The starting design is a 64-residue minibinder of three helices, modelled against a DRTGG domain-containing protein from Erysipelotrichales.

Target sequence: MKMKEILDIVSGKEIYVNDPHVYDIDFENAFGTDLMSDALCHLRDADERELLITGLANMQIFHTANTLDLAAILIVRGKTIDEHMIQGAKMSDMSVFVTDYTMYETCGRLYEKGLGK

Starting binder sequence: SSARAHRARQRELALELLRELGALGLTDDEQDEAIAMFYDQGIDDLAGVYRLVDEVAAIIAARQ

In silico complex, binder last:
């Protein structure tokens, strides 16, 4: 599933793109969590084809996603990403997207469309 | 690349931190606080991980 399709499904918006390659990735799975510990344990063997879906909007989630070799984060509940956060995403080589949907709606809509099957 | 090797080492250090904190019976929120400190302090070796474990344990004990 390409990022353009993901954003269409969840009415998502681009906040910051680190590398335009993120639009060429075939995402194969997604993982929704609000815990960095949960992400580290479950995504320890992940790569750029895994989408992290989170309600966390902080510097530490960007660092965590970078150490997991992820390319993109999708932040739920329409959180505002300010310039300080954008600089953090840049420092962590992370592309950041947002949706107004909740975690449940976001994960449910993407899973229904076949992400993670 | 050296950047990929650095990320892998940081991941393994963060996982070691979680293993130590789990052995102490910390909650998920307490573990996430420690992960935030791990990144904020720029910890890059096991000695730093074990110092952070001791610091976190002291902080949690002081809350009781």
């Amino acid at each position: 599933m390409k990022m353009k399709e993901i954003l269409d499904i969840v009415s998502g918006k681009e906040i910051y793109v680190n590398d335009p390659h993120v639009y060429d990735i075939d995402f194969e799975n997604a993982f929704g969590t609000d815990l960095m510990s949960d992400a580290l344990c479950h995504l320890r063997d992940a790569d750029e084809r895994e989408l992290l879906i989170t309600g966390l909007a902080n510097m530490q989630i960007f660092h965590t996603a970078n150490t997991l070799d992820l390319a993109a984060i999708l932040i739920v509940r329409g959180k505002t990403i300010d310039e300080h956060m954008i600089q953090g995403a840049k420092m962590s080589d992370m592309s950041v997207f947002v949706t107004d949907y909740t975690m449940y709606e976001t994960c449910g809509r993407l899973y229904e469309k076949g992400l993670g099957k | 690349s050296s950047a990929r090797a650095h990320r892998a080492r940081q991941r393994e250090l963060a996982l070691e931190l979680l293993r130590e904190l789990g052995a102490l019976g910390l909650t998920d929120d307490e573990q996430d606080e420690a992960i935030a400190m791990f990144y904020d302090q720029g910890i890059d070796d096991l000695a730093g991980v074990y110092r952070l474990v001791d610091e976190v344990a002291a902080i949690i004990a002081a809350r009781q």

Two binder helices form the interface. On helix 1, Ala14, Leu15 and Leu18 gather around target Leu40, while Arg7 and Arg11 form salt bridges with target Asp69. On helix 2, Asp28 and Asp32 meet target Leu35, Ile35 lies against target Met36, Ser37 and Leu40, Ala36 and Asp40 reach target Gln60, and Tyr39 rests on target His63, Thr64 and Thr67.

All structures and binding outcomes here are computed predictions, not measurements. Each trial mutates the template, meaning the best design so far, and is compared with it.

## Trial 1: Asp32→Leu

With Asp32→Leu, the binder is predicted to be far looser than the template. The aspartate hydrogen-bonds to the backbone of target Met36 and Ser37, at the start of a helix, and to the Ser37 side chain. Leucine is similar in size but cannot make these bonds, which may explain why the variant finds no reliable placement.

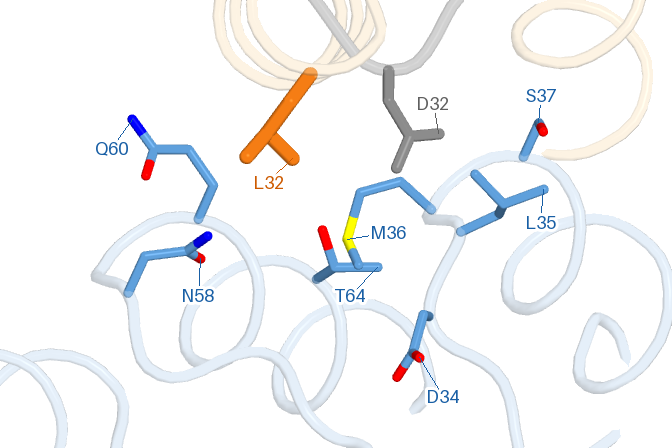
Asp32→Leu, with the old side chain in gray, the new one in orange and target residues, including Leu35, Met36 and Ser37, in blue. Here and below, any dashes link polar atoms that lie close in one sampled model; the discussion ignores those that don't recur across predictions.

## Trial 2: Arg11→Lys

The predicted consequence of Arg11→Lys is strengthened binding, and the variant becomes the template. Arginine reaches target Arg44, Thr67, Leu68 and Asp69, whereas lysine keeps only the packing and backbone hydrogen bond with Arg44. Binder Arg19 also comes close to the like charge of that residue. The contacts therefore do not explain the gain.

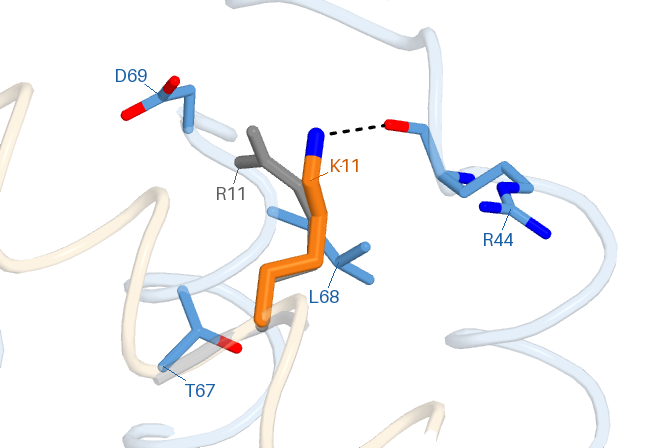
Arg11→Lys beside target Arg44, Thr67, Leu68 and Asp69.

## Trial 3: Leu18→Ile

The Leu18→Ile variant is expected to bind on par with the template and is not kept. Both isomers pack from helix 1 against target Ser37 and Leu40. Isoleucine also reaches target Cys41, and binder Arg19 no longer sits near target Arg44, but these changes bring no evident advantage.

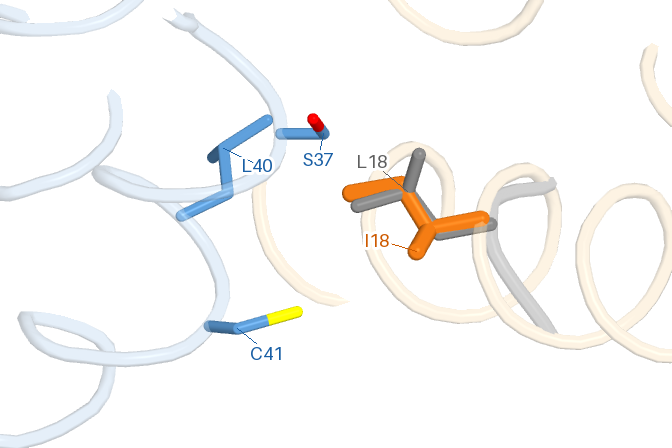
Leu18→Ile beside target Ser37, Leu40 and Cys41.

## Trial 4: Ile35→Arg

If Ile35→Arg is made, predicted binding is severely compromised. Isoleucine on helix 2 covers target Met36, Ser37 and Leu40, while the arginine variant has no dependable bound position. A long, charged side chain is probably hard to bury against this largely nonpolar patch.

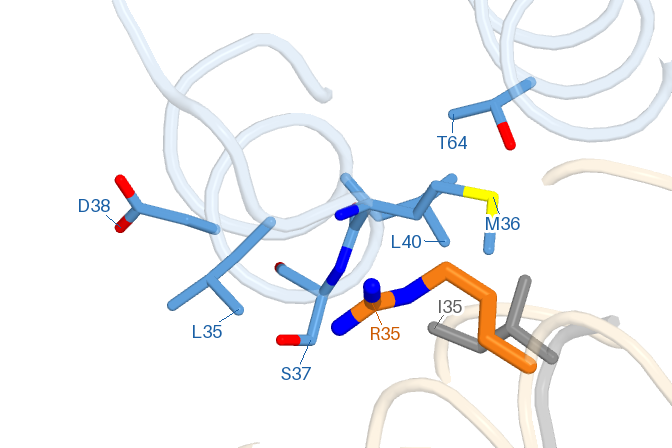
Ile35→Arg laid onto the template's pose, near target Met36, Ser37 and Leu40.

## Trial 5: Glu12→Tyr and Ala34→Gly

With Glu12→Tyr and Ala34→Gly, the binder is predicted to be tighter, and both mutations are carried forward. Neither position 12 on helix 1 nor position 34 on helix 2 holds a steady target contact, before or after. Elsewhere, binder Arg19 loses its proximity to target Arg44, and binder Ile35 its contact with target Ser37. Reduced charge repulsion may contribute, but neither mutation can be credited separately.

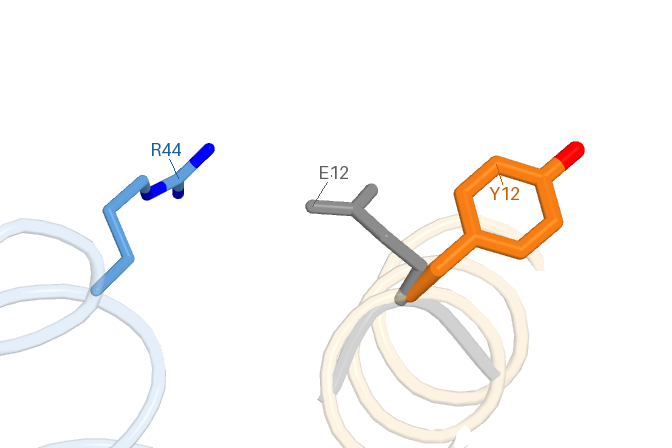
Glu12→Tyr, shown with target Arg44.

## Trial 6: Asp32→Phe

The computed consequence of Asp32→Phe is greatly weakened binding, with no well-defined complex. An aromatic ring offers nothing to replace the hydrogen bonds to target Met36 and Ser37. Taken with the leucine result, this suggests that the site needs a polar partner more than added hydrophobic surface.

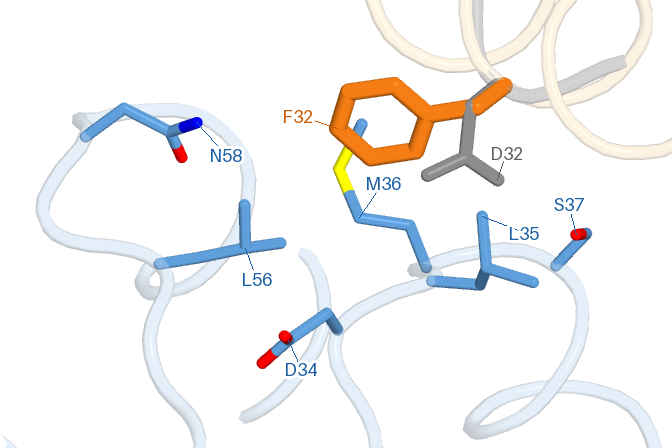
Asp32→Phe laid onto the template's pose, near target Leu35, Met36 and Ser37.

## Trial 7: Gln10→Leu and Lys11→Trp

The variant carrying Gln10→Leu and Lys11→Trp is expected to bind much more weakly than the template. On helix 1, glutamine only grazes target Thr67, while lysine contacts both Thr67 and Arg44 and bonds to the latter's backbone. The variant cannot be placed reliably. Tryptophan may be too bulky here, although its effect is not separated from that of the leucine.

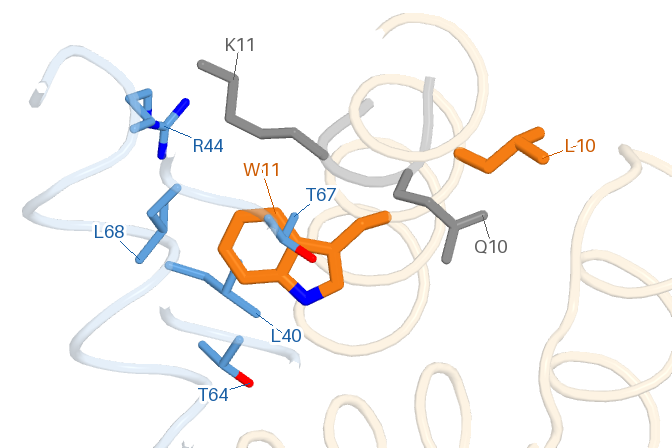
Gln10→Leu and Lys11→Trp laid onto the template's pose, near target Leu40, Arg44 and Thr67.

## Trial 8: Asp28→Phe and Asp32→Leu

If Asp28→Phe and Asp32→Leu are made together, modelled binding is badly impaired and the binder's position becomes uncertain. Both aspartates lie against target Leu35, which might seem to invite hydrophobic replacements. However, Asp32→Leu was already very costly alone, so its lost hydrogen bonds could account for the result. Phenylalanine at position 28 provides no rescue.

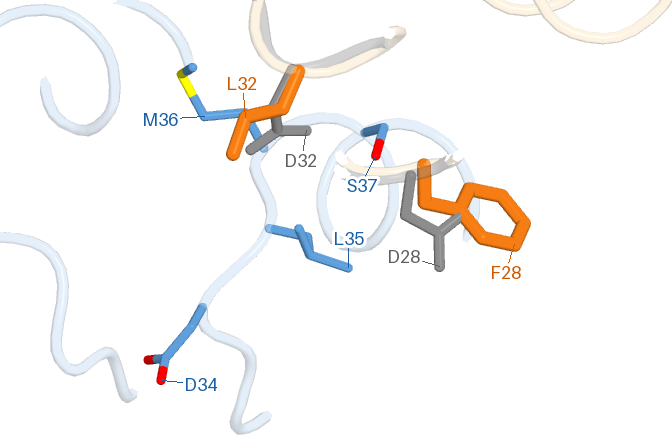
Asp28→Phe and Asp32→Leu laid onto the template's pose, near target Asp34, Leu35, Met36 and Ser37.

## Trial 9: Lys11→Glu and Tyr39→Phe

With Lys11→Glu and Tyr39→Phe, the binder is predicted to be far looser. Glutamate still touches target Arg44 and Thr67, but it reverses the charge and loses the hydrogen bond to the Arg44 backbone. Phenylalanine stays against target His63 and Thr64 but lacks the hydroxyl that bonded to Thr67. Packing thus survives while two hydrogen bonds disappear, and this trial alone cannot apportion the cost.

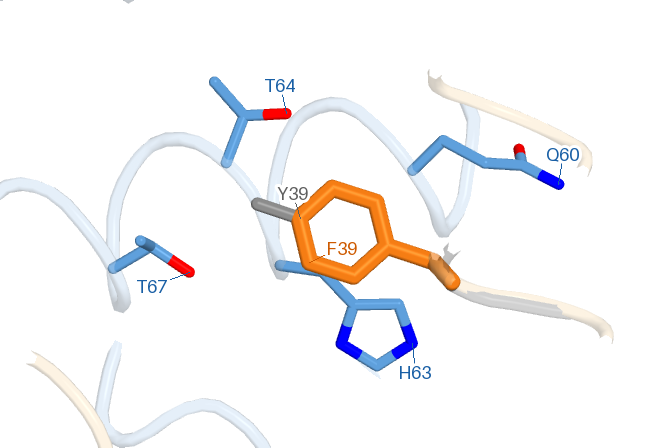
Tyr39→Phe beside target Gln60, His63, Thr64 and Thr67.

## Trial 10: Ile60→Val

The predicted consequence of Ile60→Val is preserved binding, and the template is unchanged. This binder position lies on helix 3, where neither side chain steadily contacts the target, so shortening it by one carbon appears to matter little.

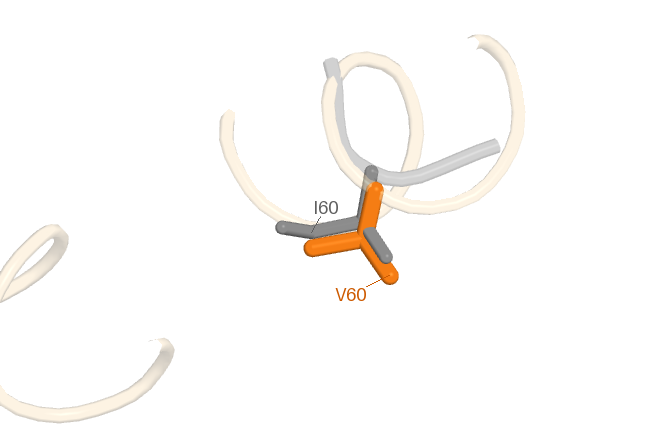
Ile60→Val, with no target residue close enough to be drawn.

## Trial 11: Arg7→Ser, Asp32→Val and Ala36→Trp

The variant combining Arg7→Ser, Asp32→Val and Ala36→Trp is expected to bind far more weakly, and it yields no trustworthy bound arrangement. Serine cannot reproduce the salt bridge with target Asp69, valine cannot supply the hydrogen bonds to target Met36 and Ser37, and tryptophan adds bulk where alanine fits against target Gln60. Any of the three could contribute.

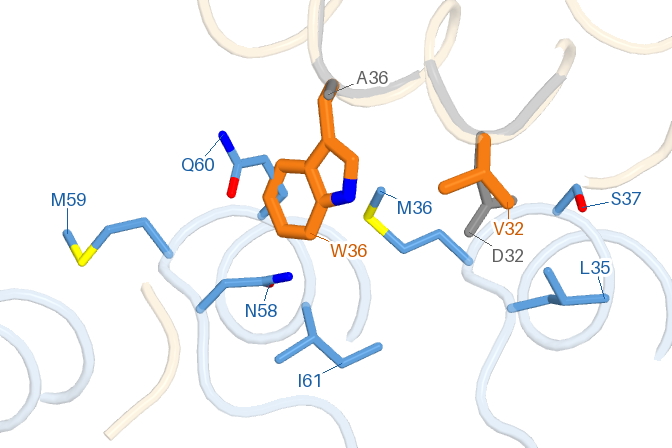
Asp32→Val and Ala36→Trp laid onto the template's pose, near target Met36, Ser37 and Gln60.

## Trial 12: Asp28→Glu and Asp29→Asn

If Asp28→Glu and Asp29→Asn are made, predicted binding is essentially untouched, and neither is retained. Glutamate keeps the packing against target Leu35, although it approaches the like charge of target Asp38. Position 29 only brushes Leu35 in either form. This end of helix 2 seems to tolerate conservative changes.

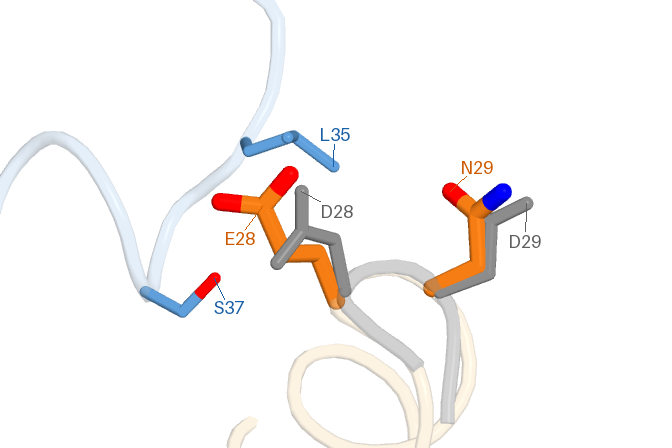
Asp28→Glu and Asp29→Asn beside target Leu35 and Ser37.

## Trial 13: Lys11→Tyr

With Lys11→Tyr, the binder is predicted to be much looser. Tyrosine keeps the lysine's contacts, adds packing against target Leu40 and Leu68, and bonds to the Leu40 backbone, while binder Leu15 loses contact with target Arg44. The ring may disturb neighbouring packing, but the contacts do not readily explain so large a loss.

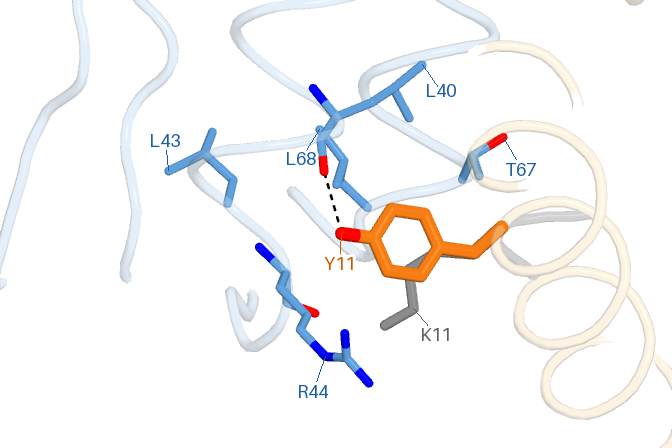
Lys11→Tyr beside target Leu40, Arg44, Thr67 and Leu68.

## Trial 14: Gln31→Lys and Ala61→Arg

The computed consequence of Gln31→Lys and Ala61→Arg is preserved binding, so the template stands. Position 31 skims target Ser37 before and after, and position 61 on helix 3 has no lasting target contact. Binder Ile35 regains its contact with Ser37. Both new charges are probably too peripheral to matter.

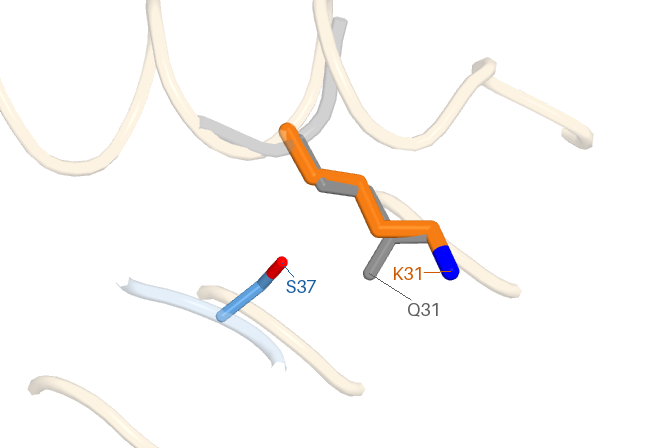
Gln31→Lys beside target Ser37.

## Trial 15: Gly34→Ala and Tyr39→Phe

The variant with Gly34→Ala and Tyr39→Phe is expected to bind on par with the template and is not adopted. Position 34 stays off the interface, and binder Ile35 again meets target Ser37. Phenylalanine packs against target His63, Thr64 and Thr67 without the hydrogen bond to Thr67. Unless the alanine compensates, the hydroxyl is dispensable, which points to Lys11→Glu as the main liability in trial 9.

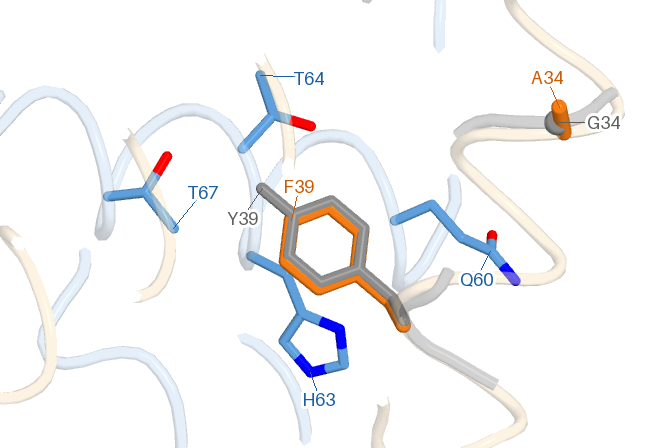
Gly34→Ala and Tyr39→Phe, shown with target His63, Thr64 and Thr67.

## Trial 16: Leu15→Glu and Asp40→Leu

If Leu15→Glu and Asp40→Leu are made, modelled binding is compromised. Position 15 trades packing against target Leu40 and Arg44 for a salt bridge with Arg44, and binder position 40 loses its hydrogen bond to target Gln60. The new charge pair apparently does not repay these losses, whose separate costs are unknown.

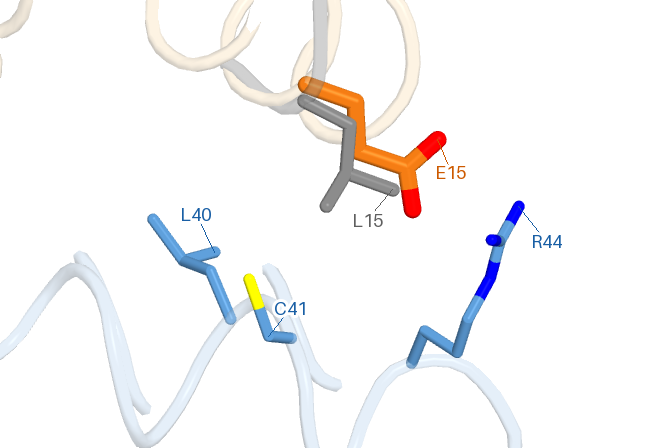
Leu15→Glu beside target Leu40, Cys41 and Arg44.

## Trial 17: Gln10→His

With Gln10→His, the binder is predicted to be looser than the template. Both side chains make only glancing contact from helix 1 with target Thr67, so the contacts leave the decline unexplained.

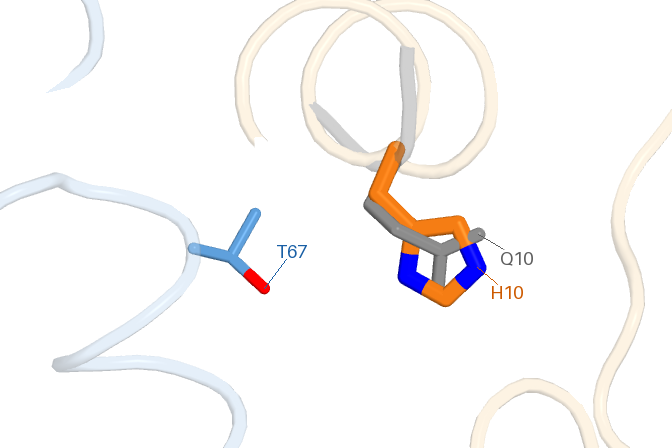
Gln10→His beside target Thr67.

## Trial 18: Ala14→Leu, Leu18→Ile and Ile60→Val

The predicted consequence of Ala14→Leu, Leu18→Ile and Ile60→Val is strengthened binding, and all three are kept. Leu14 presents a larger nonpolar side chain to target Leu40, Ile18 adds contact with target Cys41, and Val60 remains off the interface. Elsewhere, binder Arg7 gains packing against target Thr67 as binder Lys11 loses it, binder Ile35 regains target Ser37, and binder Tyr39 bonds to the backbone of target His63. Because the other two mutations were individually neutral, Ala14→Leu is the likeliest contributor, although it is not tested alone and may depend on them.

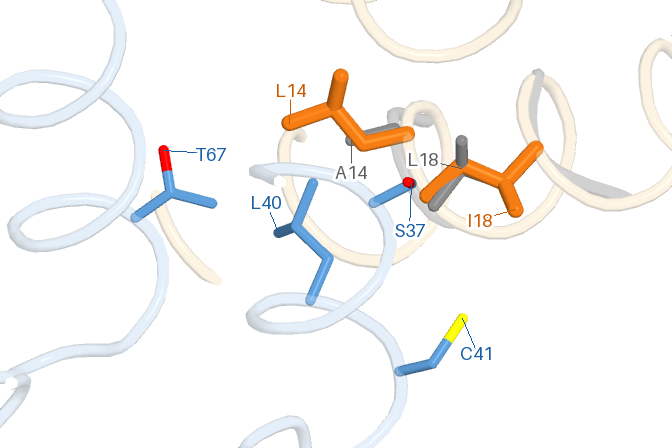
Ala14→Leu and Leu18→Ile beside target Ser37, Leu40, Cys41 and Thr67.

## The resulting design and the target's preferences

The variant from trial 18 ranks highest and is predicted to bind far better than the starting design. It carries Arg11→Lys, Glu12→Tyr, Ala14→Leu, Leu18→Ile, Ala34→Gly and Ile60→Val.

Final binder sequence: SSARAHRARQKYLLLELIRELGALGLTDDEQDEGIAMFYDQGIDDLAGVYRLVDEVAAIVAARQ

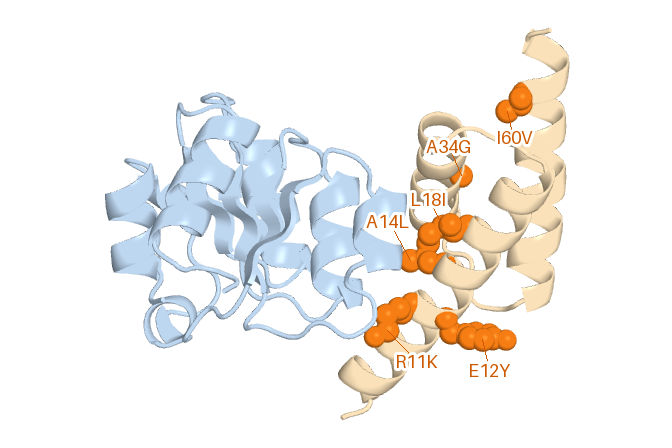
The whole final complex, with the target in pale blue, the binder in pale orange and the side chains that differ from the start as orange spheres.

The predictions favour a polar anchor beside a hydrophobic cluster. Binder Asp32 provides the anchor by hydrogen-bonding to target Met36 and Ser37, while aliphatic side chains at binder positions 14, 15, 18 and 35 surround target Leu40. Around this centre, lysine is the best residue tried at binder position 11, facing target Arg44, and an aromatic ring at position 39 covers target His63 and Thr64, apparently with or without its hydroxyl. The best design also keeps Arg7 paired with target Asp69, Asp28 against target Leu35 and a small Ala36 against target Gln60, although none is tested alone.

The predictions disfavour hydrophobic replacements for binder Asp32, arginine at position 35, tyrosine at position 11 and histidine at position 10. Combined mutations warn, less directly, against tryptophan or glutamate at position 11 and glutamate at position 15. Extra contacts alone are a poor guide: the favoured design preserves the hydrogen bonds of its anchor while covering target Leu40 with nonpolar side chains.